# Mutating a minibinder against the Campylobacter concisus YopX domain protein

The target is the YopX protein domain-containing protein from Campylobacter concisus.

Target sequence: MTTQEKIDIIKFYDEGREIEIRCKDSDNAWSKYDNNLCGDFDFRAFEYRINPRKFKVGDVVISKKLEGKILYQHAIETIDDIRIDFYIVNAGSRLPFESEDKFIKINEVLWYFESLGQDGYWKKTNIRMSFLEAKKEFESDESVLRYEPIYAMGFRLKEQQ

Starting minibinder sequence: GEEPEVKALTVLAYEDDEGRERYTLVEVLVPERQRRYAAELLIEQLGQAKRDGADDDEFDELYELAEEVLTPDERRALRRAVAR

Modelled complex:
């Protein structure tokens, strides 16, 4: 770890973020760091990380309950910040960590897409696909000028098998 | 892109204080070229709400509001979906 990385860990801990600890060069599980129980930071013997959450800053998430429905204005949440017990989403709203399992990244669900060909016509895909699948399909096709999800037809969760 | 958007309607189901399923329409903004897809989904949602036993007076209000945003062909499709 660089000196700045070590400083950042200490700063995040002081700000109340949950920090995890494990023995350096081990495959031990990460456990909660608590200064009273674990002692002062010792970067020679231990490694430290911010407790990983399901989502990261910049992720765009939607509620799983909206499967198959038109996404209305407030349905799409961008993760703007991660605090001690919650995410900060659109316009400073809070998304508690206890609710994160009710949400999924917009790029991990399946959408119908429309593509605009060089012939000037929009065509709908026959099946729903993820953003990654659409990228692979359309960006390799020189006849496609652009492509977009059809939010008005709703999404489906990946559940195959 | 900055495409023209239009208002569309979608059905929202919710549970009232007595545990009964209720229905309302919510306005949403969709790209103009996707308006027809929103109309198709609205028709399906209203047909399903009727089959699920939505209150007759409540449903009639939703139906009338939906007709205001549908083309004549779409209104015919709505009548078929509700009759089933």

Nothing here is measured in a lab: every structure and every effect is a computed prediction.

## Trial 1: Val28 to Ala and Leu29 to Phe

Changing Val28 to Ala and Leu29 to Phe, in the binder's second strand, is predicted to stabilize binding. The starting design cannot be placed reliably on the target, whereas the variant settles with Ala28 against the target's Tyr72. Phe29 finds no lasting partner. A smaller side chain at position 28 may leave room for the tyrosine ring, but the two effects cannot be separated. Both mutations are kept in the parent sequence, the design on which the next trial builds.

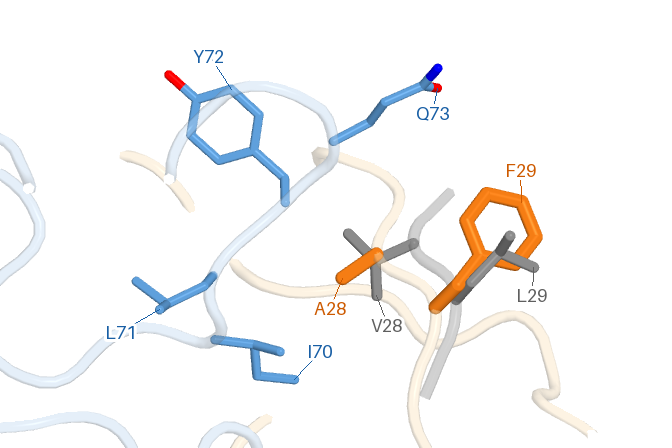
Val28 to Ala and Leu29 to Phe near target residues Ile70 to Gln73, with old side chains gray, new ones orange and the target's residues blue. Dashes in these pictures mark polar contacts in a single prediction; the text goes by what most predictions agree on, which may be fewer bonds.

## Trial 2: Gln45 to Asn

With Gln45 to Asn, in the first helix, the modelled interface is likely better than that of the parent sequence. The mutation keeps the amide and shortens the side chain by one carbon. Both versions only graze the target's Gly68 and Lys69, so the contacts do not explain the gain. Asn45 is carried forward.

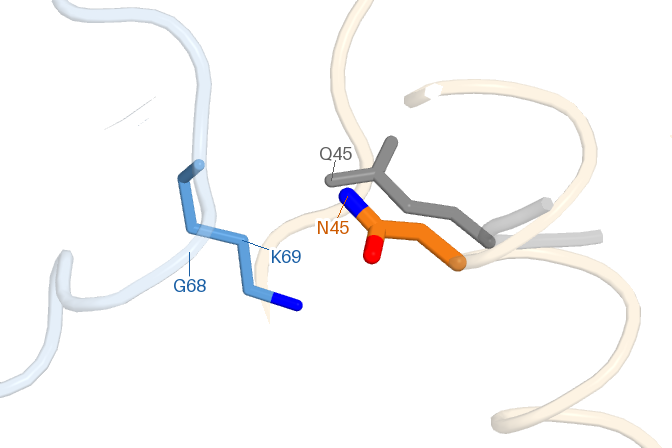
Gln45 to Asn beside the target's Gly68 and Lys69.

## Trial 3: Gln34 to Asn and Leu41 to Asn

Gln34 to Asn and Leu41 to Asn, both in the first helix, bring a large predicted improvement. Position 34 keeps its hydrogen bond to the target's Glu114 but stops touching Ile150. Leu41 lies against the target's Gly68, Lys69, Ile70 and Met153; Asn41 retains the Ile70 contact and hydrogen-bonds to the Gly68 backbone. Elsewhere, the binder's Phe29 now meets the target's Gln73, and Asn45 gains a hydrogen bond to Lys69.

A loop often leaves backbone groups exposed, so a short amide may suit this one better than leucine, whose side chain cannot hydrogen-bond. The credit belongs to the pair, however, and both join the parent sequence.

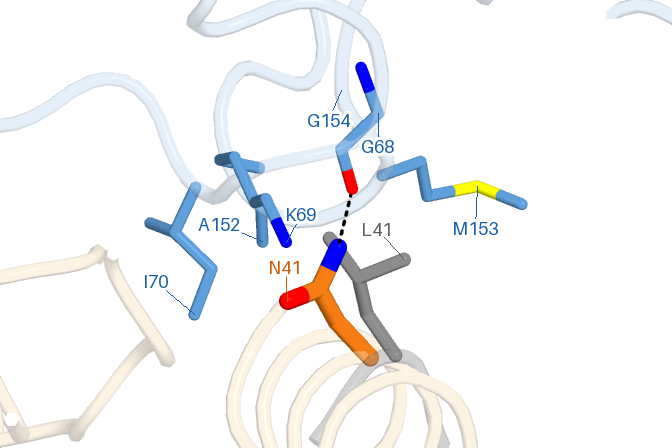
Leu41 to Asn among the target's Gly68, Lys69, Ile70 and Met153.

## Trial 4: Thr10 to Val

Thr10 to Val, in the first strand, is predicted to lower affinity sharply. Valine has nearly the shape of threonine and still rests on the target's Ile70, but it lacks the hydroxyl that bonds to that residue's backbone. The binder's Asn45 also loses its hydrogen bonds to Gly68 and Lys69, and Phe29 leaves Gln73. The hydroxyl probably helps align the binder along the whole loop. Thr10 stays.

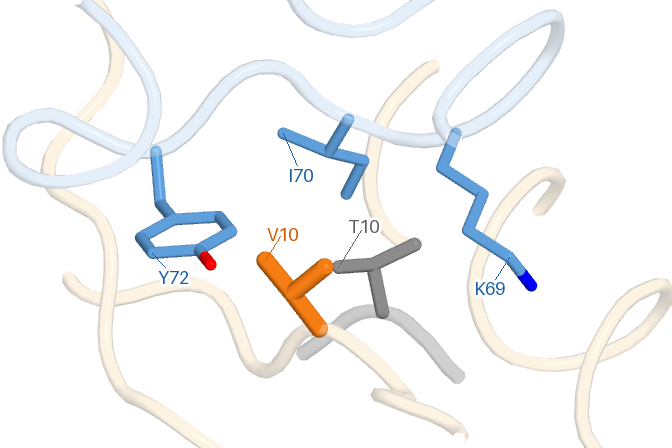
Thr10 to Val next to the target's Lys69, Ile70 and Tyr72.

## Trial 5: Ala28 to Val and Arg33 to Pro

Ala28 to Val with Arg33 to Pro is computed to be strongly destabilizing for binding. In the parent sequence, Ala28 fits against the target's Ile70 and Tyr72, while Arg33, in the first helix, forms salt bridges with Glu114 and Glu148 and leans on Trp122. The variant has no dependable placement. Proline removes the positive charge and may distort the helix, and valine may crowd the target's loop. Neither is kept.

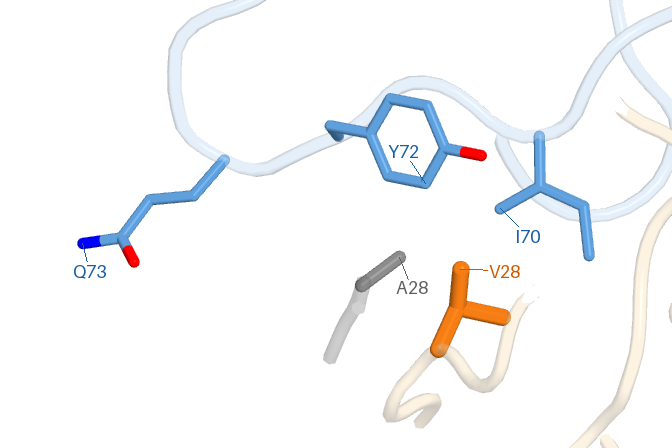
Ala28 to Val with the target's Ile70, Tyr72 and Gln73.

## Trial 6: Phe29 to Tyr and Asn45 to Tyr

After Phe29 to Tyr and Asn45 to Tyr, the predicted interface is likely far worse than that of the parent sequence. Beforehand, Phe29 touches the target's Gln73, and Asn45 hydrogen-bonds to Lys69 and the Gly68 backbone. Afterwards, no clear binding arrangement emerges. A bulky ring may fit poorly where the small amide meets the loop, although the added hydroxyl at position 29 could also contribute. Both mutations are dropped.

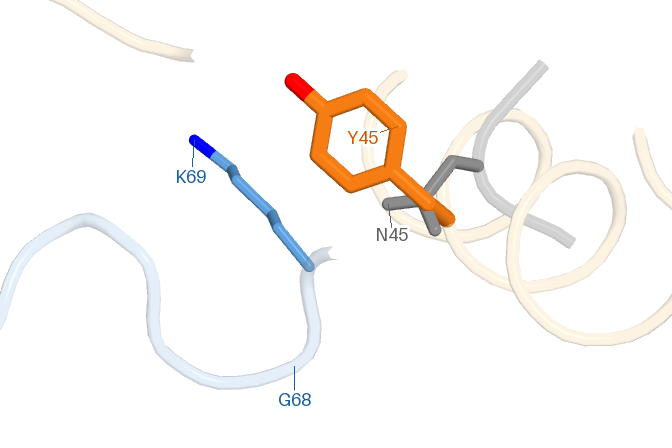
Asn45 to Tyr beside the target's Gly68 and Lys69.

## Trial 7: Arg33 to Leu and Ala38 to Trp

Arg33 to Leu and Ala38 to Trp together are expected to impair binding severely. The binder's position on the target becomes uncertain. Leucine suits a helix but cannot replace the arginine's salt bridges to the target's Glu114 and Glu148. Ala38, in the same helix, only brushes Ile70 and Ala152, yet light contact need not mean there is room for tryptophan. Lost charge, added bulk or both could be responsible, and the parent sequence stands.

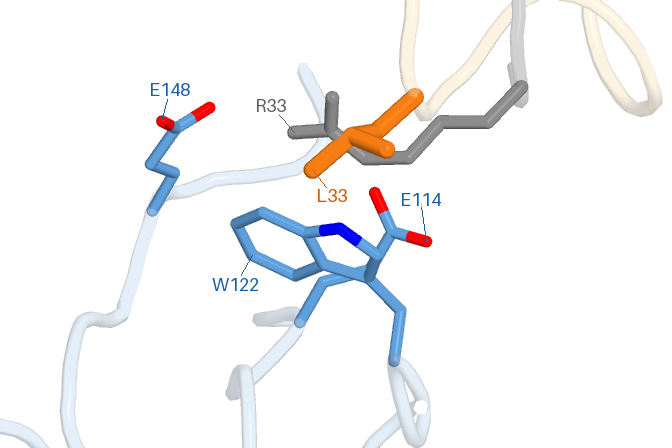
Arg33 to Leu, laid onto the parent sequence's pose, near the target's Glu114, Trp122 and Glu148.

## Trial 8: Ala28 to Val and Asn34 to Gln

The variant with Ala28 to Val and Asn34 to Gln has much lower predicted affinity. Both mutations restore starting residues. Val28 still contacts the target's Ile70 and Tyr72, and Gln34 keeps the Glu114 hydrogen bond while regaining Ile150. Only the contact between the binder's Phe29 and the target's Gln73 disappears, which hardly explains so large a drop. Ala28 and Asn34 remain.

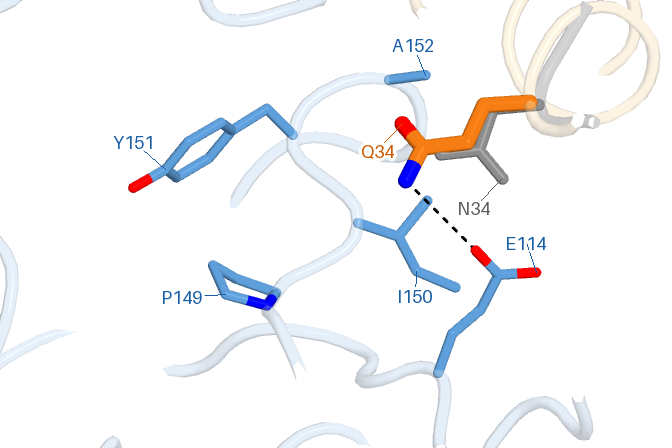
Asn34 to Gln near the target's Glu114 and Ile150.

## Trial 9: Asn45 to Gln

Asn45 to Gln is predicted to be about neutral for binding. Glutamine makes the same hydrogen bonds to the target's Lys69 and Gly68 backbone, though it no longer nestles against Lys69. The binder's Phe29 again leaves Gln73, suggesting that this contact matters little. Asparagine's advantage in trial 2 does not show here, so a mutation's effect can depend on the surrounding sequence. With no gain, Asn45 is retained.

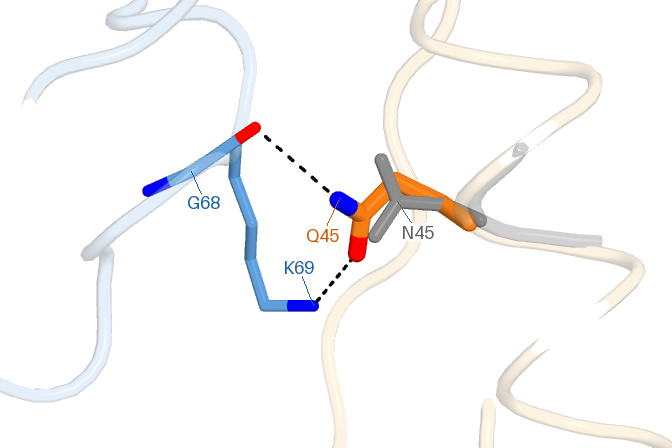
Asn45 to Gln with the target's Gly68 and Lys69.

## Trial 10: Ala8 to Lys, Thr10 to Leu and Phe29 to Met

With Ala8 to Lys, Thr10 to Leu and Phe29 to Met, modelled binding is likely far poorer than that of the parent sequence. No reliable complex forms. Before the change, Ala8 in the first strand skims the target's Ile70, Thr10 bonds to its backbone and Phe29 touches Gln73. Losing the threonine hydroxyl is a plausible cause, given trial 4, but a long, charged lysine near Ile70 may add to the cost. All three are discarded.

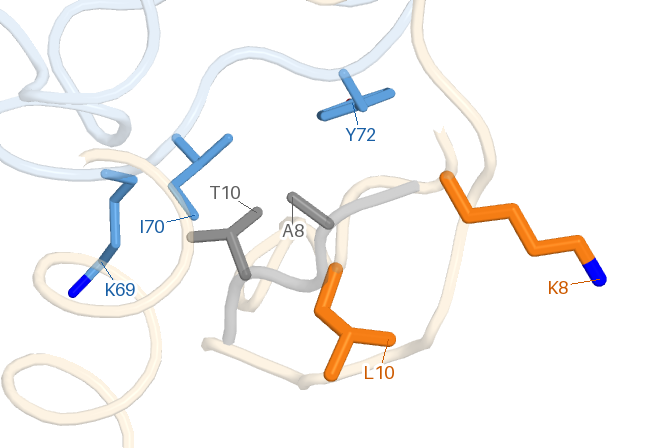
Thr10 to Leu and Ala8 to Lys near the target's Lys69, Ile70 and Tyr72.

## Trial 11: Val30 to Tyr

Val30 to Tyr, in the second strand, is a probable impairment to predicted binding. Valine makes only glancing contact with the target's Ile70 and Ala152. Tyrosine presses on both, reaches Tyr151 and hydrogen-bonds to the Leu71 backbone, while the binder's Phe29 loses Gln73. The contacts do not account for the decline, and they show that touching more of the target is no guarantee of improvement. Val30 stays.

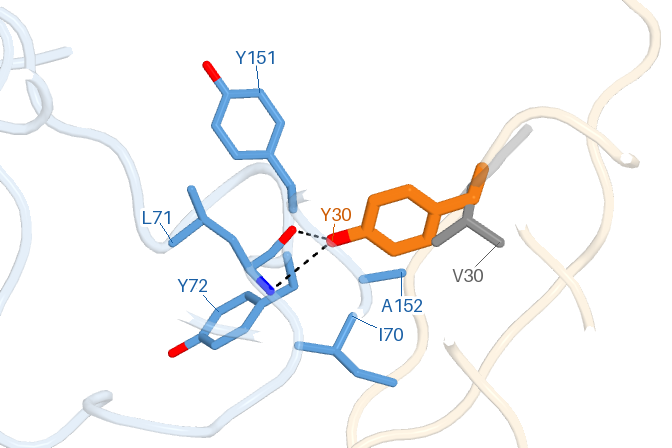
Val30 to Tyr among the target's Ile70, Leu71, Tyr151 and Ala152.

## Trial 12: Thr10 to Ile, Ala38 to Thr and Asn41 to Ser

Thr10 to Ile, Ala38 to Thr and Asn41 to Ser are together expected to reduce affinity greatly. All three original residues lie by the target's Ile70, and the variant cannot be positioned with confidence. Isoleucine cannot make threonine's hydrogen bond to the Ile70 backbone, serine may be too short to reach Gly68, and threonine at position 38 puts a branched side chain into the helix. Their separate shares are unknown, and none is adopted.

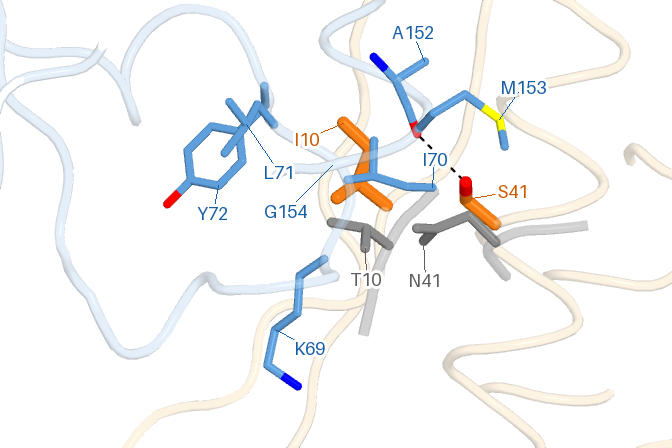
Asn41 to Ser and Thr10 to Ile near the target's Lys69, Ile70, Tyr72 and Met153.

## Trial 13: Tyr37 to Phe, Ala38 to Met and Asn45 to Gln

Combining Tyr37 to Phe, Ala38 to Met and Asn45 to Gln is predicted to destabilize binding heavily. In the parent sequence, Tyr37 extends from the first helix onto the target's Lys124, Ile150 and Met153; the variant has no settled binding mode. Gln45 alone is neutral in trial 9, so suspicion falls on the missing tyrosine hydroxyl or on methionine crowding the target's Ile70 and Ala152. The parent sequence is unchanged.

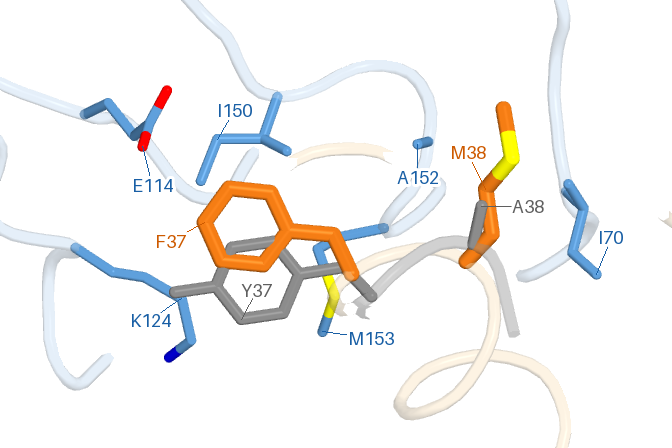
Tyr37 to Phe and Ala38 to Met with the target's Ile70, Lys124, Ile150, Ala152 and Met153.

## Trial 14: Phe29 to Leu, Asn34 to Asp and Ala38 to Ile

For Phe29 to Leu, Asn34 to Asp and Ala38 to Ile, the computed interface is likely much worse than that of the parent sequence. Again the binder has no trustworthy placement. Asn34 hydrogen-bonds to the target's Glu114, which a negatively charged aspartate would probably repel. Isoleucine adds bulk near Ile70 and Ala152, and leucine removes the ring next to Gln73. No single cause is isolated, and the set is rejected.

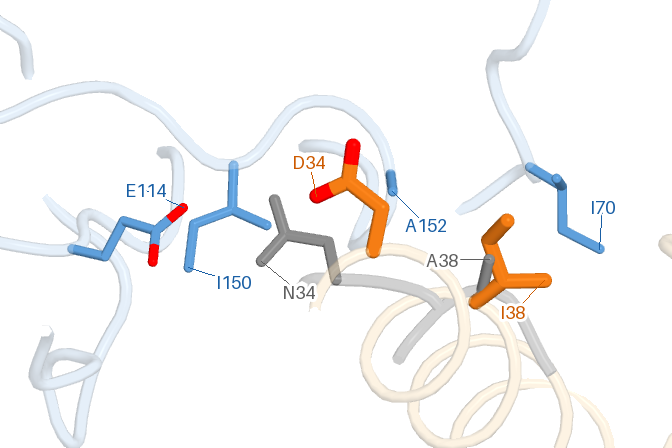
Asn34 to Asp and Ala38 to Ile near the target's Ile70, Glu114, Ile150 and Ala152.

## Trial 15: Ala8 to Trp

Ala8 to Trp causes a large predicted impairment. Despite its size, tryptophan touches the target's Ile70 as faintly as alanine does. Meanwhile, the binder's Val11 backbone and Asn45 both lose hydrogen bonds to the target's Lys69, and Phe29 parts from Gln73. The large ring may shift the binder along the loop while offering nothing in return. Ala8 is kept.

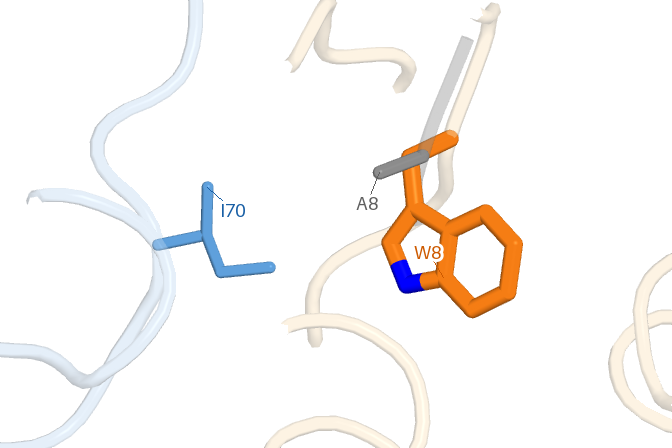
Ala8 to Trp beside the target's Ile70.

## Trial 16: Leu12 to Ile, Ala13 to Leu and Glu27 to Pro

Leu12 to Ile, Ala13 to Leu and Glu27 to Pro are together predicted to enhance affinity. In the first strand, Leu12 scarcely reaches the target's Leu66 and Tyr72, whereas Ile12 sits against Lys69 and Tyr72. Position 13 has no persistent target contact either way, and position 27, in the second strand, still only grazes Tyr72. The binder's Phe29 loses Gln73.

Isoleucine favors strands, and its closer fit could explain the gain, but the other mutations might help by shaping the binder itself. All three are carried forward.

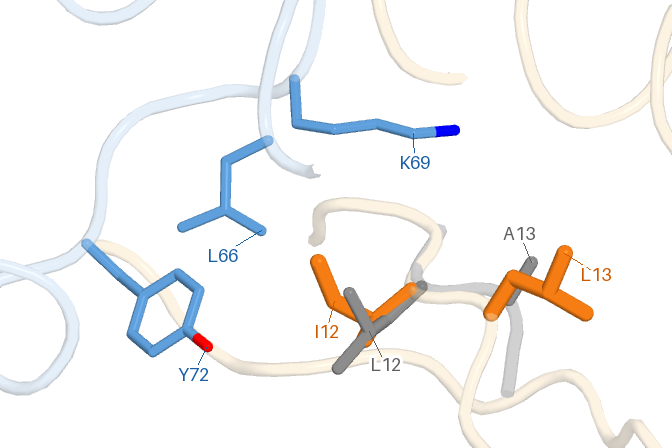
Leu12 to Ile and Ala13 to Leu near the target's Leu66, Lys69 and Tyr72.

## The resulting design

The best design is the one from trial 16, with a confidently modelled interface and far better predicted binding than the start. Its new residues are Ile12, Leu13, Pro27, Ala28, Phe29, Asn34, Asn41 and Asn45.

Final sequence: GEEPEVKALTVILYEDDEGRERYTLVPAFVPERNRRYAAENLIENLGQAKRDGADDDEFDELYELAEEVLTPDERRALRRAVAR

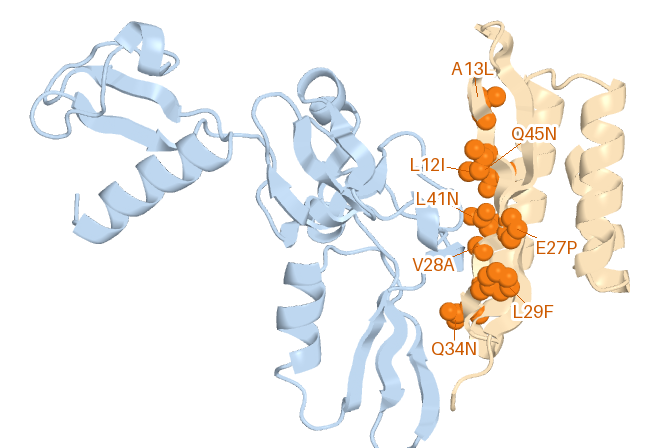
The whole final complex, with the target pale blue, the binder pale orange and side chains that differ from the start as orange spheres.

## What this target wants from a binder

The predictions favor a binder that holds the target's loop from Gly68 to Tyr72 with hydrogen bonds and compact nonpolar side chains. On the binder, that means a hydroxyl at Thr10 for the Ile70 backbone, a short amide at Asn41 for the Gly68 backbone, and the Val11 backbone plus Asn or Gln at position 45 for Lys69. Ile12, Val26 and a small Ala28 gather around the target's Tyr72.

At a second patch, the favored helix offers a positive Arg33 to the target's Glu114, Glu148 and Trp122, a neutral Asn34 to Glu114, and an aromatic Tyr37 to Lys124, Ile150 and Met153. The binder's Glu3 adds a salt bridge to the target's Arg146. Like charges also sit close here, the binder's Glu3 by Glu148 and its Arg33 by Arg146, at an untested cost.

The predictions argue against a nonpolar residue at binder position 10 and large aromatic rings at positions 8 and 30. On the weaker evidence of combined mutations, they also discourage enlarging Ala28 or Ala38, removing the charge of Arg33 and placing an acid at position 34.